Q: The target is an MmcQ/YjbR family DNA-binding protein from Alphaproteobacteria: MTPVEIETFAMALPDATKITLWRRQDVYKVRGKVFAICETDSLSFKATGIAYAVLVQDGPGRPAPGFVPGHWVNMPLSEVAPDDAADWIATSYRLAAAGLSKTARAELGIG

The starting antibody Fv is: VH: QVQLQESGPGLVKPSQTLSLTCSFSGFSLSNDDYAVGWIRQPSGKGLEWLAYITSDDITYYNPSLKSRLTISKDTSKNQVSLKITSVTAADTAVYFCARITDEGLDYWGQGTLVTVSS VL: DIQMTQSTSSLSASVGDRVTITCRASQRSTGLLAWYQQKPGKAVKLLIYYIDELESGVPSRFSGSGSGTDYTLTISSLQQEDFATYFCQQYYSGTYTFGQGTKLEIK

Here is the predicted structure of the unmutated complex.
């Protein structure tokens, strides 16, 4: 997949915002919580513990180098199919938004 | 509500093992969103990262000190412990524990002074 | 290992001043940056995370920014309670790295 396709999925989520750091590092946030980082050749996202084990221990993913703790995965874009990207980004968004205040979650339509 | 408290020996002789305990409340290391780590500060100096441990018992150590450090946790007691072997005067510092999230070190203890007498 | 440099060790200012504290990473940004406040006898306090996000309960006069390897903490109108030491911090691949600190003192 390409960074433009990743942006399409990430920016479709409620109140998603983007900042771009030097060297085309696109950081996607919801209400100040990071849920995805897209670089030229990779996608980073937060996963469930089970998905992390599958992607990192048994798959082509690695621990995302910029994050501790949580199950942050860095995946080469060459290993990312569109349906997988949509699911991973949406799951990461939900996990990030779960850490928001009760008021913020209500405004986003996630309980 | 989130609180962390360091406890340690105050005074340790050179070559001995320094043992520190972090007791915390308001969160649990059964939650994989959190880790607990140790930072120290020699008098009048900056902060030095030492180690952390995750909910899954994954441990990370400052590479320059790794051979002397051991971090462990007791999730049921809400405690994290750090041992530093073969201490010298260079290990004299205030020792902090802190809660770690993917955002940063959001809650710190007040610190405990450890003096290594030469 | 990424080194974080706060070239100014001490800065004098008056209540009401706008203050900027700078931090430089030894490598181009590969991780997100945080700022901390340290006062004697008090727990260290997280102020800013993810370069520019304000931690809950932190006054809005604090803000963060960054570009490339250069990062700033700004206090828009300094208050008496803001006299403290400020540290930047970055995490990368198992290692937390702190700046040396900038002490903000009463002029």
């Amino acid at each position: 997949m390409t960074p433009v396709e990743i942006e399409t999925f990430a920016m479709a989520l409620p109140d998603a915002t983007k900042i771009t750091l030097w060297r085309r590092q696109d950081v996607y946030k919801v209400r100040g919580k990071v849920f995805a980082i897209c670089e030229t050749d990779s996608l980073s996202f937060k996963a469930t513990g089970i998905a992390y084990a599958v992607l990192v221990q048994d798959g082509p993913g690695r621990p995302a180098p910029g994050f501790v703790p949580g199950h942050w995965v860095n995946m080469p874009l060459s290993e990312v199919a569109p349906d997988d990207a949509a699911d991973w980004i949406a799951t990461s968004y939900r996990l990030a938004a779960a850490g928001l205040s009760k008021t913020a979650r209500a405004e986003l339509g996630i309980g | 509500q989130v609180q962390l408290q360091e406890s340690g020996p105050g005074l340790v002789k050179p070559s001995q093992t320094l043992s520190l305990t972090c007791s915390f409340s308001g969160f649990s290391l059964s939650n994989d969103d959190y880790a607990v780590g140790w930072i120290r500060q020699p008098s009048g100096k900056g902060l030095e990262w030492l180690a952390y441990i995750t909910s899954d018992d994954i441990t990370y150590y400052n590479p320059s000190l790794k051979s002397r450090l051991t971090i462990s946790k007791d999730t049921s007691k809400n405690q994290v412990s750090l041992k530093i072997t073969s201490v010298t005067a260079a290990d004299t510092a205030v020792y902090f524990c802190a809660r770690i999230t993917d955002e940063g070190l959001d809650y710190w203890g007040q610190g405990t002074l450890v003096t290594v007498s030469s | 290992d990424i080194q974080m440099t706060q070239s100014t060790s001490s800065l004098s200012a008056s209540v009401g001043d706008r203050v900027t504290i700078t931090c430089r990473a030894s490598q181009r940004s590969t991780g997100l940056l945080a700022w901390y406040q340290q006062k004697p006898g008090k727990a260290v306090k997280l102020l800013i995370y993810y370069i520019d996000e304000l931690e809950s309960g932190v006054p809005s006069r604090f803000s963060g920014s960054g570009s490339g390897t250069d990062y700033t903490l700004t206090i828009s109108s300094l208050q008496q309670e803001d006299f403290a030491t400020y540290f930047c911090q970055q995490y990368y691949s198992g290692t937390y790295t702190f700046g040396q600190g900038t002490k903000l003192e009463i002029k």

A: Every structure and binding outcome here is a computer prediction, not a measurement.

Q: With each chain numbered sequentially, H: and L: marking the antibody's heavy and light chains and target residues unprefixed, the first mutation is H:D102T. In CDR-H3, H:Asp102 forms a salt bridge with Lys46, hydrogen-bonds to Trp72 and rests against Phe67. Would this mutant bind less well than the starting design?

A: Yes, it is predicted to bind far less well. No reliable pose emerges, so its contacts are unknown. Threonine has no charge to offer Lys46, which probably accounts for much of the loss.

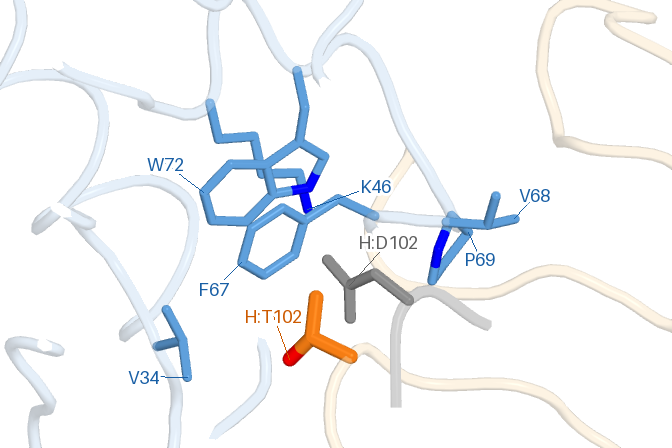
H:D102T is shown with the old side chain in gray, the new one in orange and target residues, including Lys46, Phe67 and Trp72, in blue. Throughout, dashed lines are the polar contacts of just the one model drawn; some don't hold up in repeat predictions, and the text doesn't count them.

Q: Its neighbor H:Glu103 lies against Lys33 and forms a salt bridge with it. In which direction, if any, does binding move with H:E103N?

A: Downward: predicted binding deteriorates sharply, and the antibody cannot be placed with confidence. Asparagine is shorter and neutral, so it presumably cannot replace glutamate's attraction to the lysine.

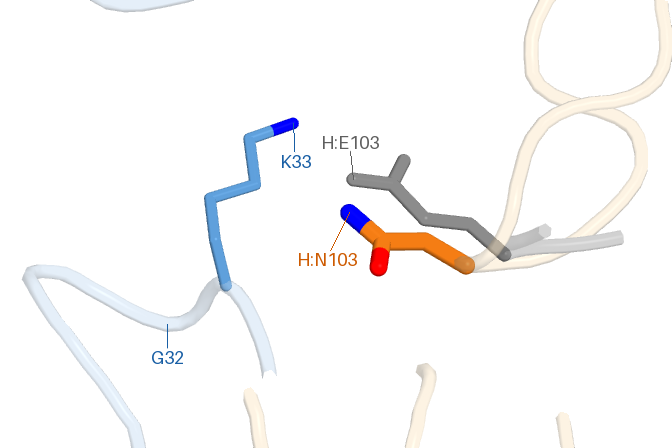
H:E103N is shown beside the target's Gly32 and Lys33.

Q: In the same loop, H:Thr101 only grazes Pro69. After H:T101W, how well does the antibody bind?

A: Probably far less well than before, according to the prediction. There is no trustworthy pose to inspect, but a bulky indole may not fit where the small threonine sits. The starting design remains the current lead.

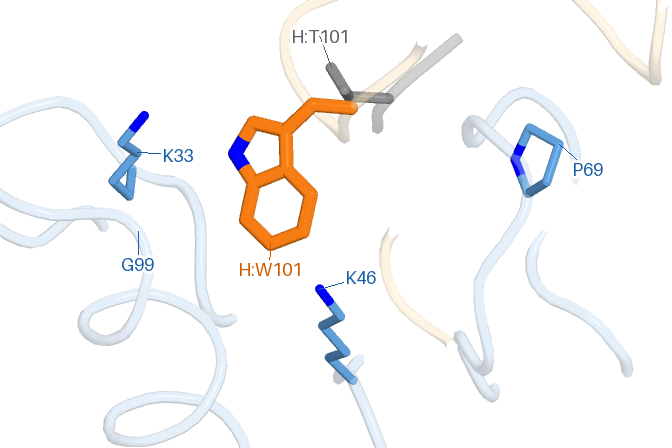
H:T101W appears with target residues including Lys33, Lys46 and Pro69.

Q: In CDR-L1, L:Gly31 has no consistent contact with the target. Would L:G31I bind less well than the current lead?

A: No, it is predicted to bind better, and it becomes the current lead. L:Ile31 settles against Val27 on a target strand, and neighboring L:Leu32 gains contact with Gly66. The likely benefit is that a branched hydrocarbon covers nonpolar surface that glycine leaves open.

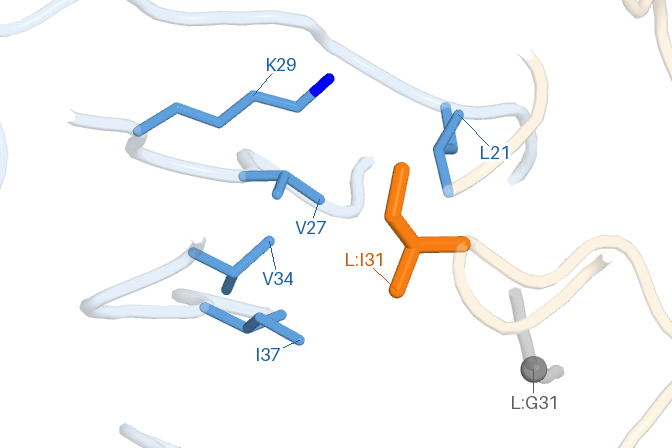
L:G31I is shown near the target's Leu21, Val27 and Ile37, with the old binder laid onto the new pose.

Q: In this lead, L:Arg28, also in CDR-L1, has no steady partner on the target. Which way, if at all, does L:R28K shift binding?

A: Neither way: computed binding is about the same, so arginine stays. L:Lys28 lies against Trp22 and Arg23, and L:Ser93 gains packing with Pro65. However, the lysine's positive charge sits near that of Arg23, and repulsion may cancel the benefit of the added contact.

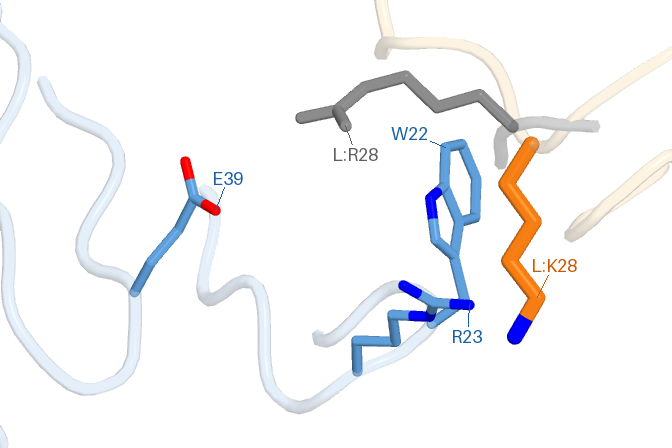
L:R28K is drawn with the target's Trp22, Arg23 and Glu39.

Q: In CDR-H1, H:Asp32 makes a backbone-to-backbone hydrogen bond with Gly70, and both touches and hydrogen-bonds to His71. How well does the antibody bind after H:D32P?

A: Better than before, by prediction, and the mutation joins L:G31I in the current lead. H:Pro32 keeps the Gly70 backbone bond and still leans on His71, though the hydrogen bond to that residue disappears. The contacts alone do not explain the gain. Proline's ring restricts the backbone, so it may hold the loop in a shape suited to binding.

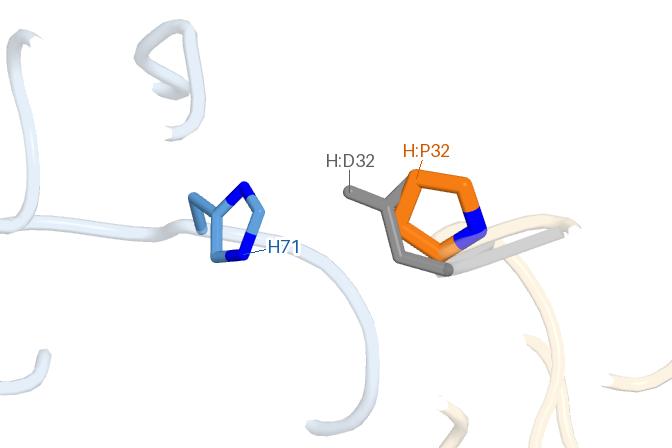
H:D32P is shown next to the target's His71.

Q: L:Glu53 in CDR-L2 forms a salt bridge with Lys29 and sits against Gly32. Would L:E53N bind less well than the current lead?

A: Yes, its modelled binding is weaker, so glutamate stays. L:Asn53 still meets Gly32 and makes a hydrogen bond to Lys29. A neutral hydrogen bond seems an incomplete substitute for pairing opposite charges here.

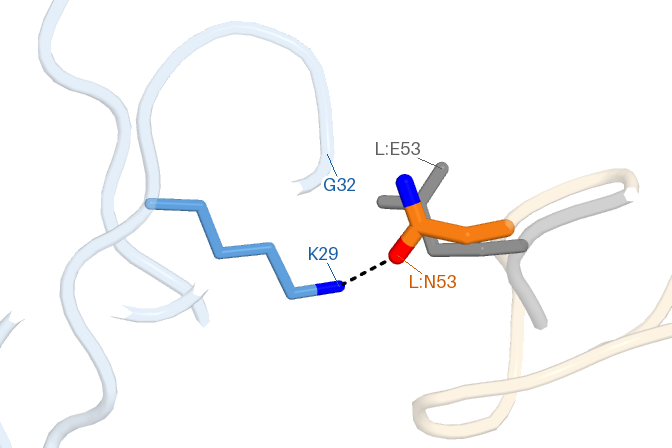
L:E53N appears with the target's Lys29 and Gly32.

Q: The framework residue L:Tyr49 only brushes Gly32 and Lys33. What is the direction of any change with L:Y49L?

A: Downward: predicted binding falls steeply, and tyrosine is retained. L:Leu49 makes no lasting target contact, and the backbone hydrogen bond between L:Ser29 and Gln25 is lost. The tyrosine's faint contacts hardly explain so large a drop, but its ring may help support the binding loops.

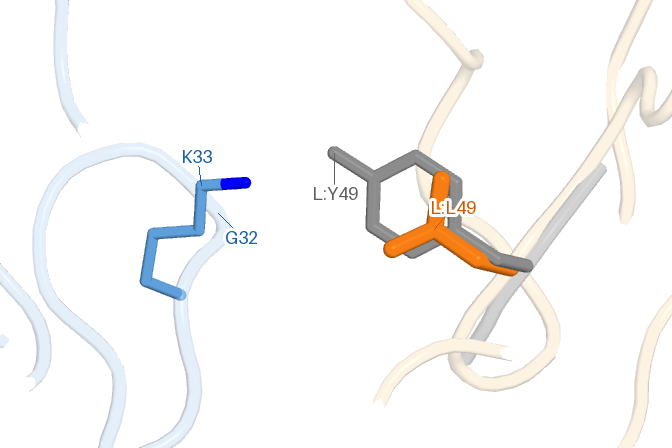
L:Y49L is drawn beside the target's Gly32 and Lys33.

Q: L:I31G puts glycine back in CDR-L1, where L:Ile31 rests on Val27. How well does this mutant bind?

A: It is expected to bind less well than the current lead, which keeps isoleucine. Glycine merely skims Gly66. L:Arg28 gains contact with Trp22 and L:Glu53 packs against Lys29, but these apparently do not compensate. The isoleucine is thus favored both with and without H:Pro32, which supports the value of its hydrophobic contact.

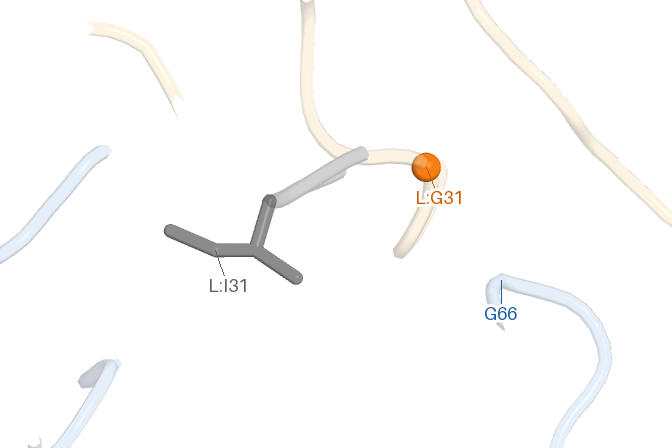
L:I31G is shown with the target's Gly66, the old binder superimposed on the new pose.

Q: Back in CDR-H3, H:Thr101 now lightly touches Val68 and Pro69. Would H:T101F bind less well than the current lead?

A: Yes, far less well in the prediction, and threonine stays. As with tryptophan, no dependable pose is found. Both results suggest that there is too little room for an aromatic ring, whether against the target or within the loop itself.

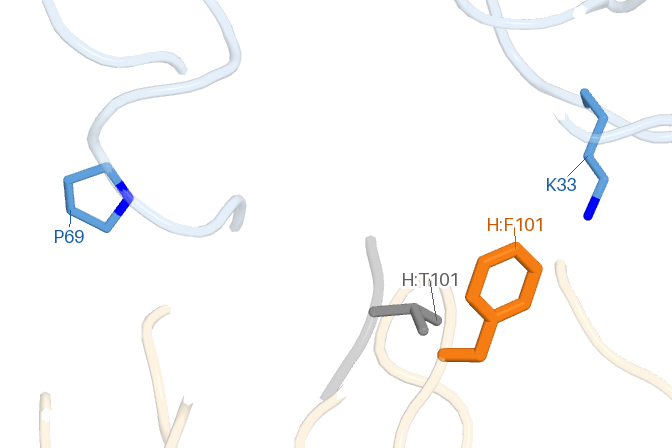
H:T101F appears with the target's Lys33 and Pro69.

Q: In CDR-L3, the backbone of L:Ser93 hydrogen-bonds to the backbone of Pro65. In which direction, if any, does L:S93D move binding?

A: Upward: predicted binding improves, and the current lead now carries this mutation too. L:Asp93 preserves the backbone bond and also packs against Pro65. The closer fit to that target loop may be the reason. No salt bridge appears, so the contacts give no grounds for crediting the new charge.

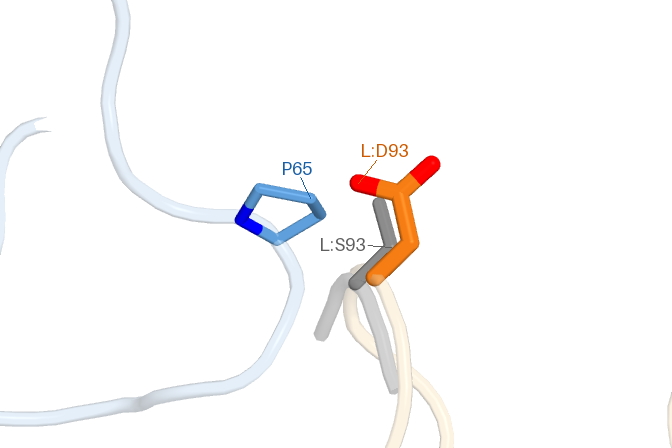
L:S93D is shown beside the target's Pro65.

Q: H:Glu103 in CDR-H3 still has its salt bridge to Lys33. How well does the antibody bind when H:E103N is made in this lead?

A: Much less well than before, the prediction says, so the mutation is dropped. H:Asn103 scarcely reaches Lys33, and adjacent H:Asp102 loses its packing against Trp72. A large penalty in both backgrounds suggests that this salt bridge is an anchor, perhaps one that also positions the neighboring residue.

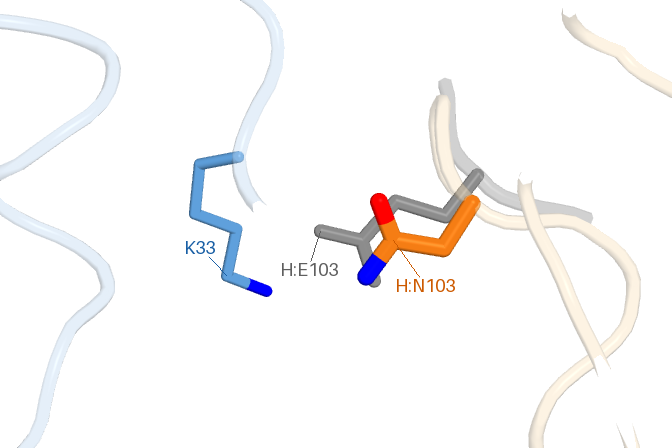
H:E103N is drawn with the target's Lys33.

Q: H:Asp102 now pairs with Lys46, lies against Phe67 and Trp72, and hydrogen-bonds to Trp72. Would H:D102E bind less well than the current lead?

A: Yes, computed binding is weaker, and aspartate stays. H:Glu102 makes all the same contacts, so they do not explain the difference. Its extra methylene may force a less comfortable geometry. The loss is smaller than with threonine, consistent with the negative charge being worth keeping.

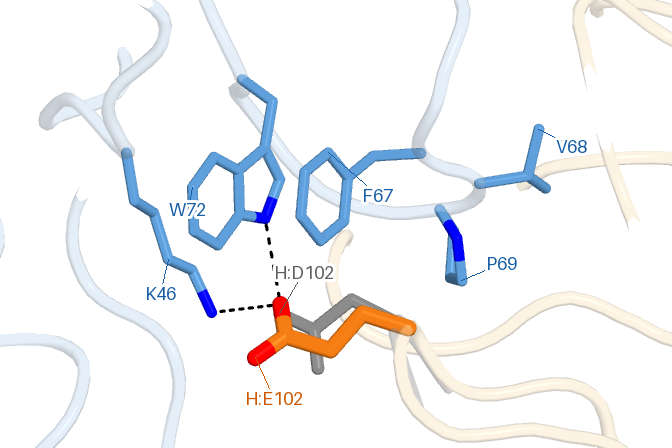
H:D102E appears among target residues including Lys46, Phe67 and Trp72.

Q: L:Tyr91 in CDR-L3 lies across Gly66, Phe67 and Val68. Which way, if at all, does binding go with L:Y91R?

A: There is no clear predicted change, and the current lead keeps tyrosine. L:Arg91 only brushes Gly66 and Val68. The L:Ser29 bond to Gln25 disappears, as do the contacts of L:Thr69 with Trp22 and L:Tyr92 with Pro65, while H:Tyr60 comes to rest on Val68. That gain may offset something, but the contacts do not readily explain why so much loss is tolerated.

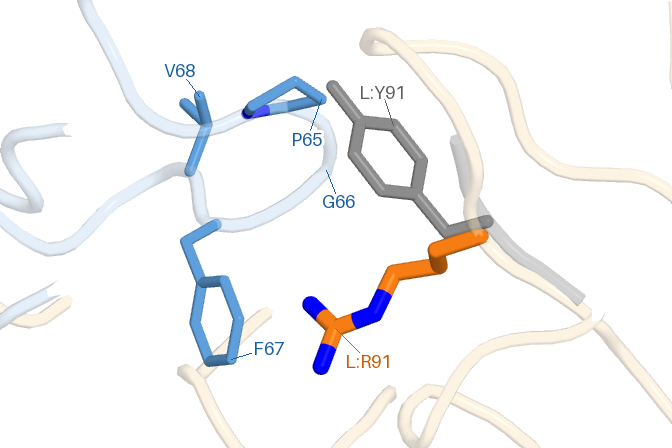
L:Y91R is shown along the target's Pro65, Gly66, Phe67 and Val68.

Q: H:Thr101 in CDR-H3 has just a glancing contact with Pro69 in this lead. After H:T101L, how well does the antibody bind?

A: It is predicted to bind less well, so threonine remains. H:Leu101 makes only faint contact with Val68 and Pro69, and L:Tyr96 loses its hold on Val68. Leucine costs less than either aromatic residue, which fits the idea that increasing bulk here disturbs the surrounding interface.

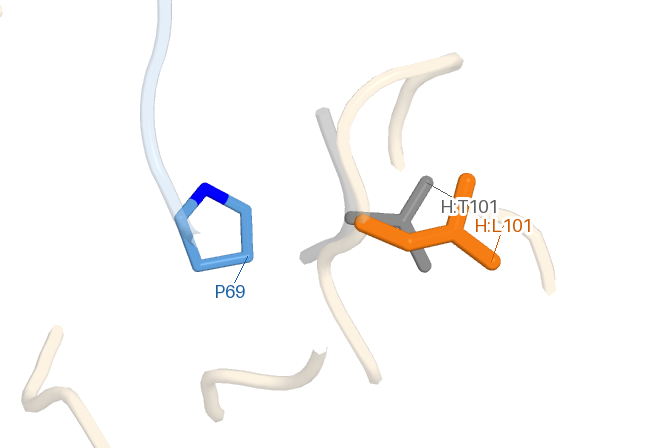
H:T101L is drawn next to the target's Pro69.

Q: H:D102I replaces the CDR-H3 aspartate that engages Lys46, Phe67 and Trp72. Would this mutant bind less well than the current lead?

A: Yes, modelled binding is far weaker, and the lead is unchanged. H:Ile102 sits against Phe67 and Val68, with neither the salt bridge nor the hydrogen bond. Elsewhere, H:Tyr60 replaces H:Tyr52 against Val68 and H:Glu103 gains packing with Lys33, while the L:Ser29 bond to Gln25 and the L:Thr69 contact with Trp22 are lost. Nonpolar contact apparently cannot stand in for the carboxylate.

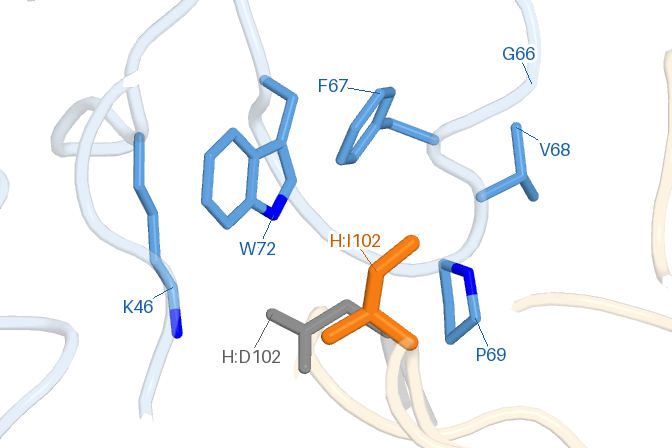
H:D102I appears with target residues including Lys46, Phe67, Val68 and Trp72.

Q: Which design ranks best overall?

A: The one carrying H:D32P, L:G31I and L:S93D. It is predicted to bind far better than the starting design, with a confidently modelled interface. Its sequence is: VH: QVQLQESGPGLVKPSQTLSLTCSFSGFSLSNPDYAVGWIRQPSGKGLEWLAYITSDDITYYNPSLKSRLTISKDTSKNQVSLKITSVTAADTAVYFCARITDEGLDYWGQGTLVTVSS VL: DIQMTQSTSSLSASVGDRVTITCRASQRSTILLAWYQQKPGKAVKLLIYYIDELESGVPSRFSGSGSGTDYTLTISSLQQEDFATYFCQQYYDGTYTFGQGTKLEIK

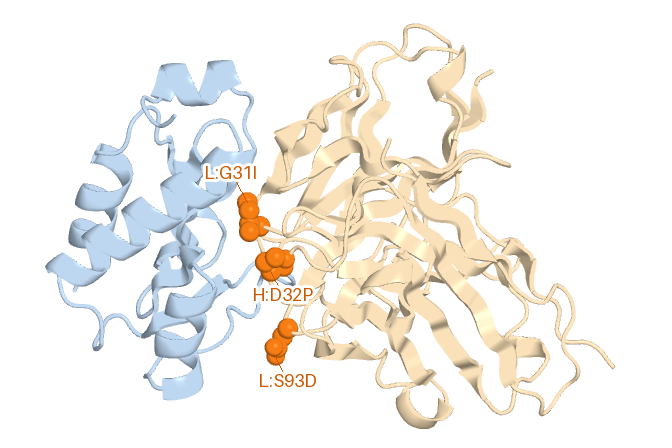
The whole final complex is shown with the target in pale blue, the binder in pale orange and the side chains that differ from the start as orange spheres.

Q: What does this target want from a binder?

A: The predictions favor acidic side chains facing its lysines: H:Asp102 at Lys46, H:Glu103 at Lys33 and L:Glu53 at Lys29. Length counts as well as charge, since aspartate outranks glutamate at H:102. H:Asp33 and L:Asp52 add salt bridges to Lys46 and Lys29 respectively, though no mutant tests them.

They also favor a hydrophobic side chain at L:31, where isoleucine in the final design touches Leu21, Val27, Ile37 and Phe67. Along the target loop from Pro65 to His71, they prefer L:Asp93 and H:Pro32, each combining a backbone hydrogen bond with packing. Aromatic and aliphatic residues cover Phe67 and Val68 in between, although L:91 tolerates arginine.

The changes to avoid, on these predictions, are neutralizing the tested acids that face lysines, putting a bulky hydrophobic residue in place of H:Thr101, and exchanging L:Tyr49 for leucine. Those last two positions hardly touch the target, yet both appear to matter to the fit.